Q: The target is single-strand DNA-binding protein from Micrococcales: MSAPAPAEAPPDLNEVRLVGRVSGEPAERVLPSGDPIVTLRVVVRRKASTARRNAAPVDTIDVACFSATTRRRAAALTADTVVEVEGSLRRRFFRTAQGAASRYEVEAASVRRVKG

The starting binder is a nanobody: QVQLQESGGGLVQAGGSLRLSCTTSGFNLGWFALSWFRQAPGEEREFVGAIITWMGLTDYADSVKGRFTISRDNAKNTFYLQMNSLKTEDTAVYYCAAGDPFIDSLLDEKEYKYWGQGTQVTVSS

Predicted starting complex, target first:
Amino acid sequence: MSAPAPAEAPPDLNEVRLVGRVSGEPAERVLPSGDPIVTLRVVVRRKASTARRNAAPVDTIDVACFSATTRRRAAALTADTVVEVEGSLRRRFFRTAQGAASRYEVEAASVRRVKG
Amino acid sequence: QVQLQESGGGLVQAGGSLRLSCTTSGFNLGWFALSWFRQAPGEEREFVGAIITWMGLTDYADSVKGRFTISRDNAKNTFYLQMNSLKTEDTAVYYCAAGDPFIDSLLDEKEYKYWGQGTQVTVSS
């Protein structure tokens, strides 16, 4: 086993993969800009060893679908469907009267059902 | 098409209460930043408060915090501004607005694409 050659600095990486269950129904909507989106929530269970007392055992992750392909696939999903989402983590900052706030969401690059 | 219309304005004595309504059509309330602004004569329009429903976040200007509350009723496509303990300084035309859920500032009126026509609130001493 040989040592790897020196390499250029790696490019930035922002990749998220989730496998979980759809919570509720995906929501189709049109933004004030006129652009369509589909949003969904994906419930992912936490490992028991990381759960705190009285903490929720799951995370509910917001997923936004902007492309025609991901919107179509997301819109076809129903509650409790097991899905795989690949995409990127987006932190969006916004100002409030109380100062800066932020939220995180996954911007989907792909959405697919997970077969049994 | 998206439309917003305010109602519920009027004349009220200082210390009184008033509830403004913003009836909306053409969109789902839960997917917008929903806000109230106001403008007194000779002044610039100023932020009053906002709700971002999918985050459970409400935000209020310091001048109204503790006295004003924003709420919504999705079944009626309406959101509200409950104004309590009114002061003469609250006299203004009140506007409701709706903006892109990916807005950069709740306070910046340029972030809000849709606006109502305004309703007058006059607080007498």
């Amino acid at each position: 086993m040989s040592a790897p050659a020196p390499a250029e600095a790696p490019p930035d990486l922002n990749e998220v993969r989730l496998v979980g269950r759809v919570s509720g129904e995906p929501a189709e909507r049109v933004l004030p800009s006129g652009d369509p989106i589909v949003t969904l929530r994906v419930v992912v269970r936490r490992k028991a060893s990381t759960a705190r007392r009285n903490a929720a055992p799951v995370d509910t992750i917001d997923v936004a679908c902007f492309s025609a392909t991901t919107r179509r696939r997301a819109a076809a999903l129903t509650a409790d469907t097991v899905v795989e989402v690949e995409g990127s983590l987006r932190r969006r900052f916004f100002r409030t009267a109380q100062g800066a706030a932020s939220r995180y969401e996954v911007e989907a690059a792909s959405v697919r059902r997970v077969k049994g | 098409q998206v439309q917003l219309q305010e109602s519920g304005g009027g004349l009220v004595q200082a210390g009184g209460s008033l509830r403004l309504s913003c009836t909306t059509s053409g969109f789902n309330l839960g997917w917008f930043a929903l806000s109230w602004f106001r403008q007194a004569p000779g002044e610039e329009r100023e932020f009053v408060g906002a709700i971002i429903t999918w985050m459970g976040l409400t935000d209020y200007a310091d001048s109204v915090k503790g006295r004003f509350t924003i709420s919504r009723d999705n079944a009626k496509n309406t959101f509200y501004l409950q104004m309590n303990s009114l002061k003469t300084e609250d006299t203004a035309v009140y506007y409701c607005a709706a903006g892109d859920p990916f807005i950069d500032s709740l306070l910046d009126e340029k972030e809000y694409k849709y606006w109502g026509q305004g309703t007058q609130v006059t607080v007498s001493s």

A: All structures and binding outcomes here are predictions, with no experiments behind them.

Q: Numbering sequentially along each chain, does W31D+F32Y+S105E make the nanobody bind better?

A: No, it is predicted to bind worse. The swaps add acids to binding loops CDR1 and CDR3 and a hydroxyl at position 32. Neither this design nor the start can be placed reliably on the target, so contacts cannot explain the drop. The start remains the running best.

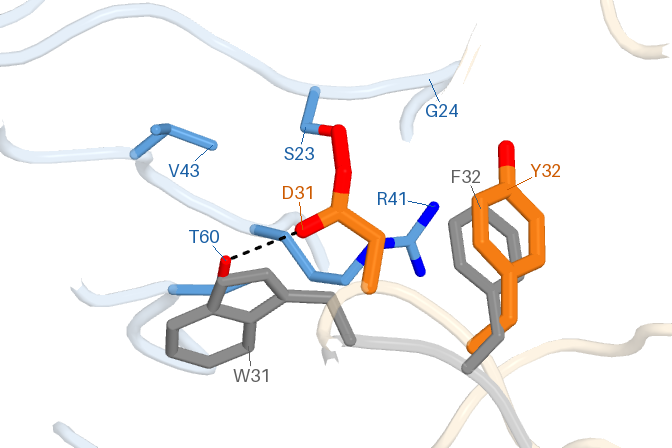
W31D+F32Y near target S23, G24 and R41, with old side chains gray, new ones orange and target residues blue. Dashes in these pictures mark polar contacts in a single prediction; some don't hold up in repeat predictions, and the text doesn't count them.

Q: Is F32Y+F102M a stronger binder than the running best?

A: Yes, it is predicted to be stronger, and both swaps carry forward. A credible pose emerges, with M102 in CDR3 lying against target R29 and T39 and hydrogen-bonding to R29 through its backbone. Binder Y32 makes no consistent contact. That suggests position 102 matters, though neither swap is isolated.

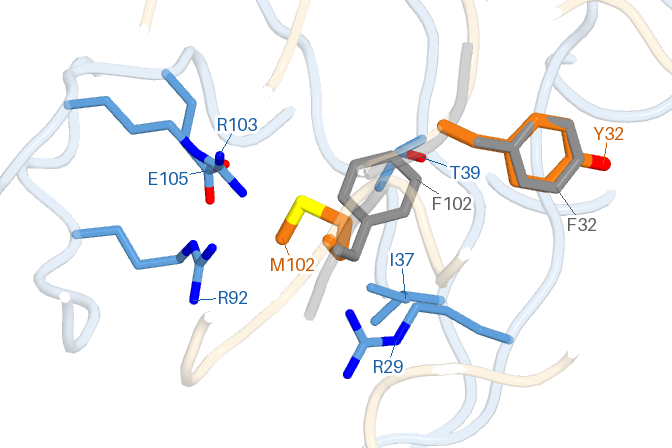
F32Y+F102M, shown with target R29, I37 and T39.

Q: I need a binder at least as good as the running best. Does W31K clear that bar?

A: No, its predicted binding falls short. The CDR1 tryptophan rests against target S23, G24 and R41, while the lysine design has no dependable pose. Losing the broad ring probably costs packing, and a positive charge may sit poorly beside that arginine.

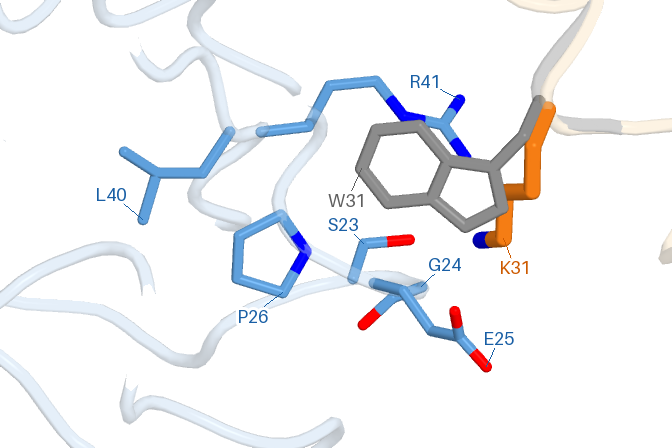
W31K beside target S23, G24 and R41.

Q: Is D59S+L107H likely to hurt the interaction?

A: Yes, it is predicted to hurt badly. D59 in CDR2 touches target T96 and A97 and hydrogen-bonds to the A97 backbone, while L107 in CDR3 lies along target R95, T96 and A97. After the swaps, placement is uncertain. Serine may be too short for that bond, and histidine too polar to replace leucine.

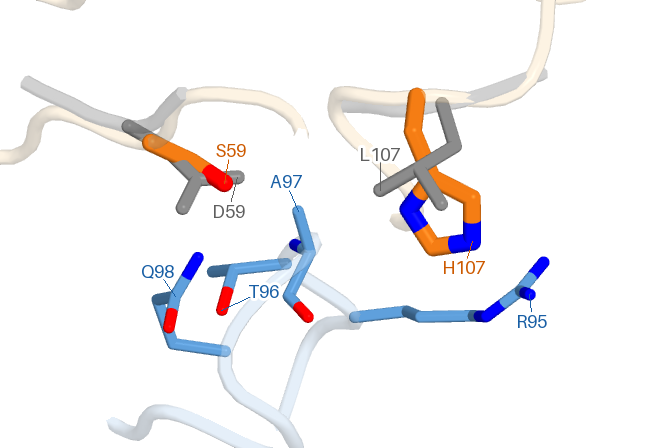
D59S+L107H near target R95, T96 and A97.

Q: Does M102G improve binding?

A: No, predicted binding falls sharply. Glycine removes the side chain that meets target R29 and T39, and no clear pose remains. Its backbone could still hydrogen-bond in principle, so lost packing or a floppier loop is the likelier cause.

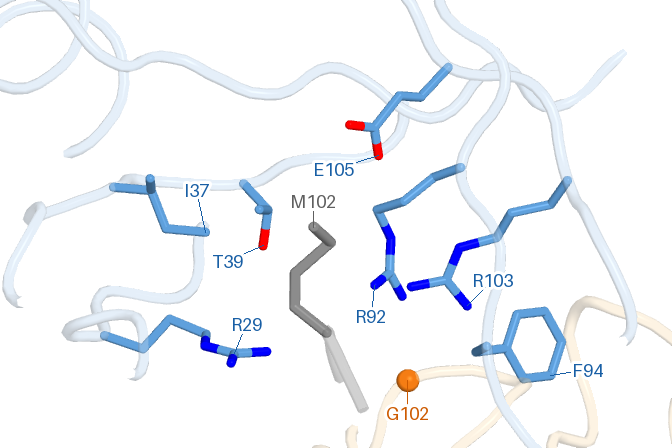
M102G with target R29, T39 and R92.

Q: Is D100P+I103L+L106I stronger than the running best?

A: No, it is modelled as weaker. In CDR3, D100 forms a salt bridge with target R29, the I103 backbone bonds to target R92, and L106 pairs backbones with target R95 while touching T96. The new design lacks a reliable pose. Proline cannot keep the salt bridge, but the altered branching at 103 and 106 could also contribute.

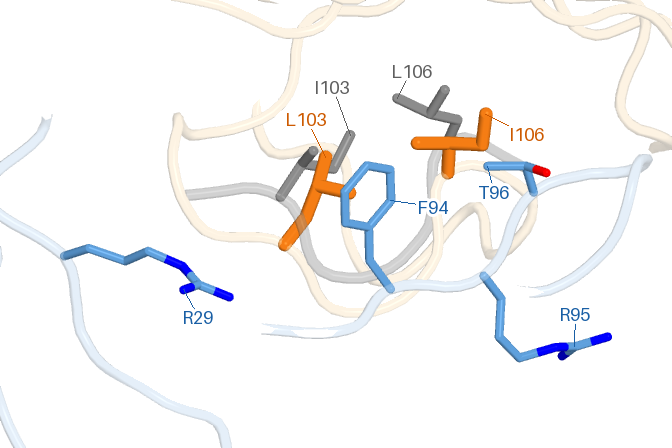
I103L+L106I near target R29, F94, R95 and T96.

Q: Does W54T+M102Y+D104G at least match the running best?

A: Yes, it surpasses it in predicted binding, and all three swaps are kept. Binder Y102 still meets target R29 and T39, without methionine's backbone bond, but also reaches L31, I37, R92 and E105, hydrogen-bonding to E105. A ring with a polar tip seems suited to this partly greasy, partly charged patch.

Binder G104 gives up aspartate's salt bridges to target R29 and R92 but keeps the backbone bond with R95. T54 in CDR2 touches target R41, as tryptophan does. The gain belongs to the swaps as a group.

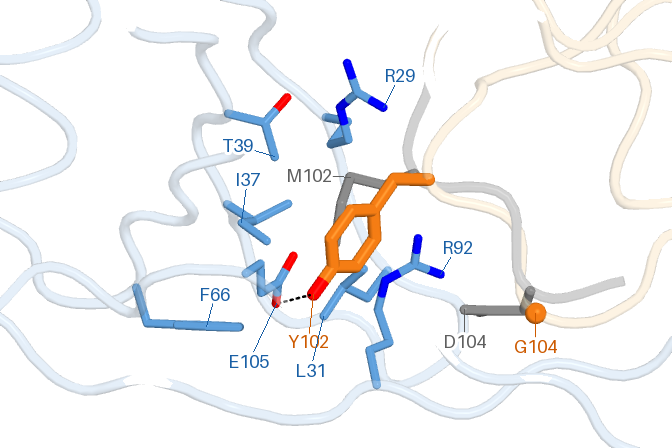
M102Y+D104G among target R29, L31, I37, R92 and E105.

Q: Would M55D+L106W harm the interaction?

A: Yes, it is expected to. M55 in CDR2 nestles against target F94 and R103, with a backbone bond to R103, and binder L106 sits along target R95 and T96. The swaps leave the pose unresolved. Aspartate is probably a poor partner for the phenyl ring, and tryptophan may crowd the backbone pairing.

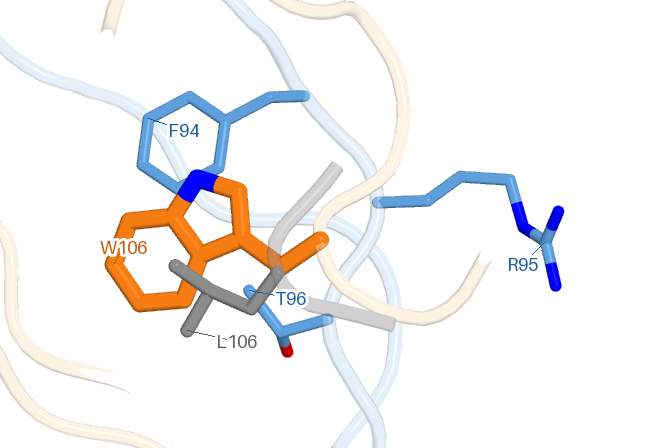
L106W beside target F94, R95 and T96.

Q: Does D59E+Y102V+I103L make it bind better?

A: No, it is predicted to bind far worse, and no trustworthy pose emerges. Valine lacks the reach of binder Y102 and the hydroxyl for bonding to target E105. The longer glutamate might also upset the bond to target A97, and leucine the backbone bond to target R92. Their effects cannot be separated.

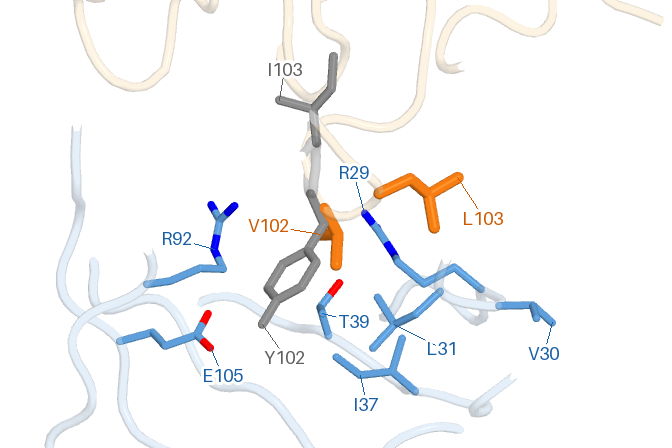
Y102V+I103L with target L31, I37, R92 and E105.

Q: Is P101I stronger than the running best?

A: Yes, far stronger in the predictions, and it becomes the running best. The CDR3 proline only grazes target R29 and R92, whereas isoleucine packs against target R103. CDR1 gains too: the G30 backbone bonds to target R41, and W31 picks up target R29 and T39, although binder F47 loses touch with target A97. Removing proline's backbone constraint may let the loops settle more snugly, so the benefit plausibly extends beyond one side chain.

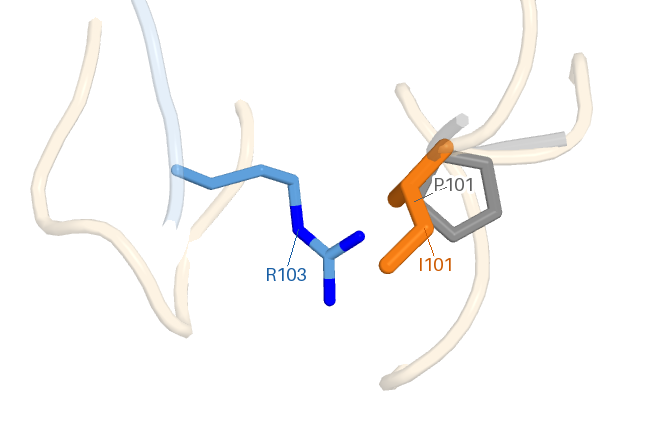
P101I beside target R103.

Q: Is M55V+L106R at least as good as that?

A: No, it is predicted to fall short. Binder M55 covers target F94 and R103, but the shorter valine merely brushes R103. Binder R106 keeps leucine's contact with target F94 and backbone bond with R95, yet loses T96. Binder Y102 also slips off target T39. Thinner packing probably accounts for the decline.

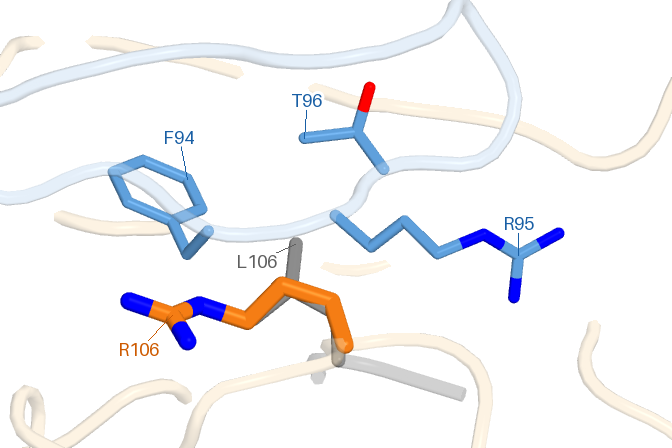
L106R near target F94, R95 and T96.

Q: Is D59H+L106R likely to weaken the interaction?

A: Yes, the predicted loss is large. Binder D59 and L106 together hold the target stretch from F94 to A97, and without them the pose is in doubt. The previous design keeps a pose with R106, which casts suspicion on the bulkier histidine at 59, though that swap is not tried alone.

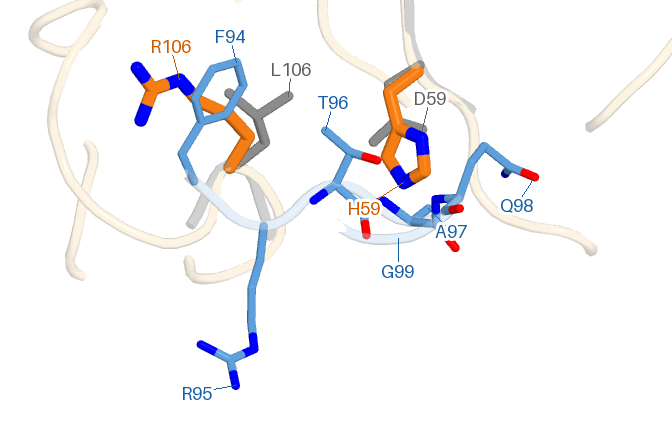
D59H+L106R along target F94, R95, T96 and A97.

Q: Does T54Y+L107E+E111K increase binding?

A: No, computed binding drops steeply, with no convincing pose. Binder T54 and E111 only skim target R41 and P32, respectively, while binder L107 packs against target T96 and A97. Putting a charge in that leucine's place may be costly, but added bulk at 54 or charge reversal at 111 could matter too.

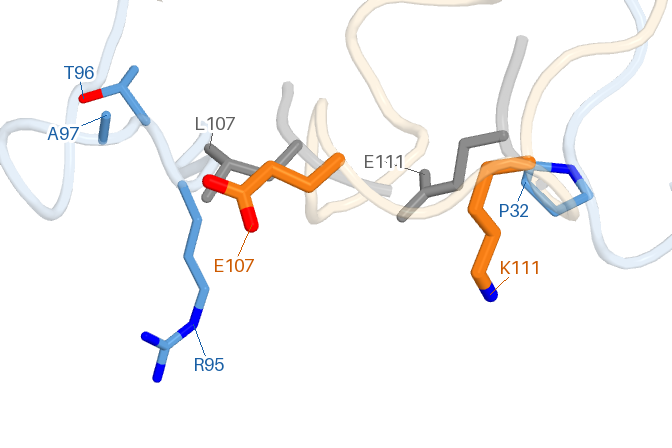
L107E+E111K with target P32, T96 and A97.

Q: Is W31S+S105P a stronger binder than the running best?

A: No, it is predicted to be much weaker. Binder W31 now spreads across target A27, R29, T39, L40, R41 and D62, while binder S105 hardly meets target R95. The swapped design cannot be placed with confidence. Serine is probably too small for tryptophan's role, and proline may distort the neighbouring backbone bonds to R95.

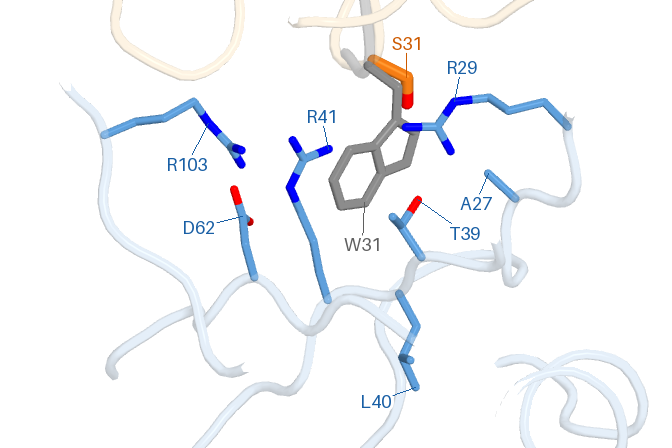
W31S among target A27, R29, T39, R41 and D62.

Q: Does G30D+G104E+S105T hold level with the running best?

A: Yes, it roughly matches it in predicted binding, but is not carried forward. D30 in CDR1 trades glycine's backbone bond to target R41 for a salt bridge. Binder E104 retains the backbone pairing with target R95, which T105, like serine, only brushes. That pairing needs no particular side chain, which may explain the tolerance.

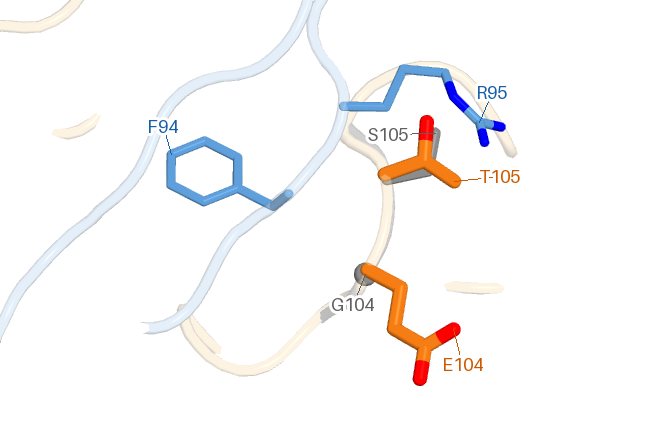
G104E+S105T beside target F94 and R95.

Q: Would I101D+Y102V hurt the interaction?

A: Yes, severely, according to the predictions. Binder D101 replaces isoleucine's packing with salt bridges to target R29 and R103 and a backbone bond to R103. Binder V102 keeps target L31 and R92 but loses I37, T39, A64 and E105.

Elsewhere, binder W31 and T54 gain hydrogen bonds to target R29 and R103, respectively, while W31 loses target D62 and binder D100 loses target L31. The new polar links apparently cannot repay the lost packing, perhaps because charged groups must shed water to pair.

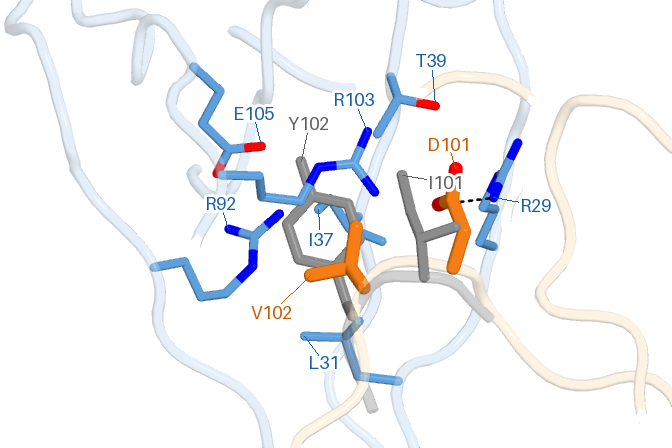
I101D+Y102V near target R29, L31, R92, R103 and E105.

Q: Does G30D alone improve binding?

A: No, predicted binding stays about the same, and the running best keeps its glycine. A salt bridge to target R41 again replaces the backbone hydrogen bond, seemingly an even exchange.

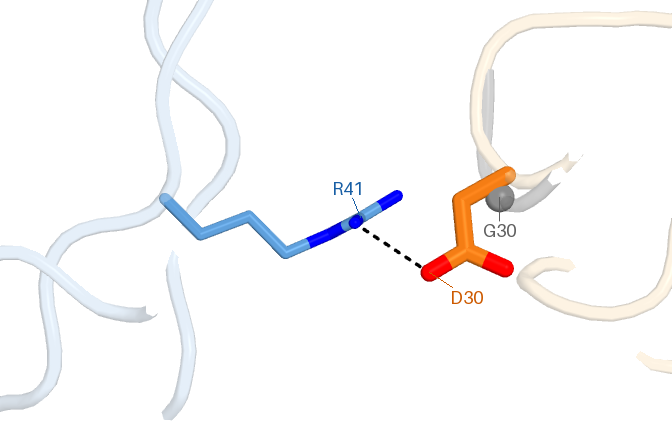
G30D beside target R41.

Q: Is W31Y+L57M+L106E stronger than the running best?

A: No, it is modelled as far weaker, with its placement unclear. Tyrosine may not span the W31 site around target T39 and R41. Both L57 in CDR2 and L106 in CDR3 lean on target F94, where flexible methionine or charged glutamate may fit less well. No single swap can be blamed.

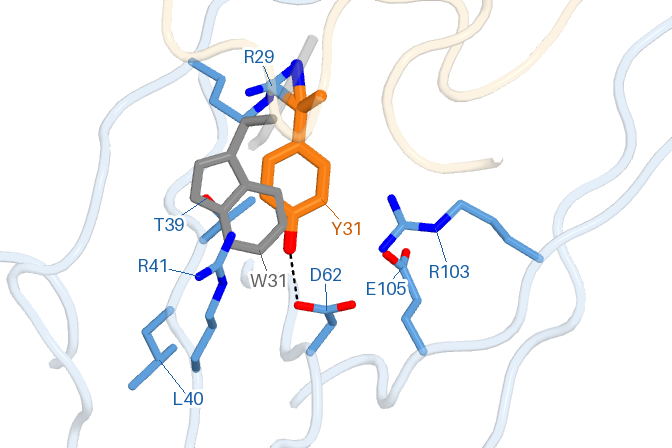
W31Y with target R29, T39, R41 and D62.

Q: Which design is best overall?

A: The one carrying F32Y+W54T+P101I+F102Y+D104G relative to the start. It has a confidently modelled interface and far better predicted binding.

Its sequence is: QVQLQESGGGLVQAGGSLRLSCTTSGFNLGWYALSWFRQAPGEEREFVGAIITTMGLTDYADSVKGRFTISRDNAKNTFYLQMNSLKTEDTAVYYCAAGDIYIGSLLDEKEYKYWGQGTQVTVSS

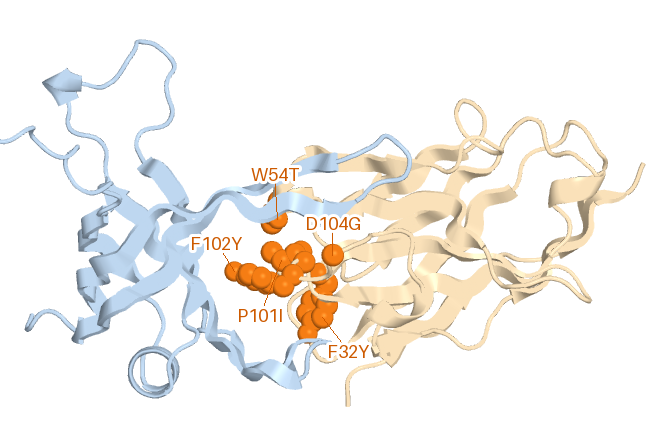
The final complex, with the target pale blue, the binder pale orange and side chains that differ from the start as orange spheres.

Q: What does this target want from a binder?

A: The predictions favor close packing, even around the target's arginines. They favor tryptophan at binder 31 across target R29, T39 and R41, isoleucine at 101 against target R103, and tyrosine at 102, covering target L31 and I37 while bonding to E105.

Along target F94 to A97, they favor hydrophobic partners: binder I52, M55, L57 and L106 around F94, and binder L107 on T96 and A97. Polar links complete the fit, with binder D59 bonding to the target A97 backbone, binder D100 pairing with target R29, and the backbone at binder 104 and 106 holding target R95.

Binder positions 30 and 104 tolerate acids without gain. The predictions argue against shrinking 31 or 102 and, from combined swaps only, against replacing D59, putting charges at 55, 106 or 107, or adding prolines to CDR3. Extra salt bridges appear to be no substitute for packing.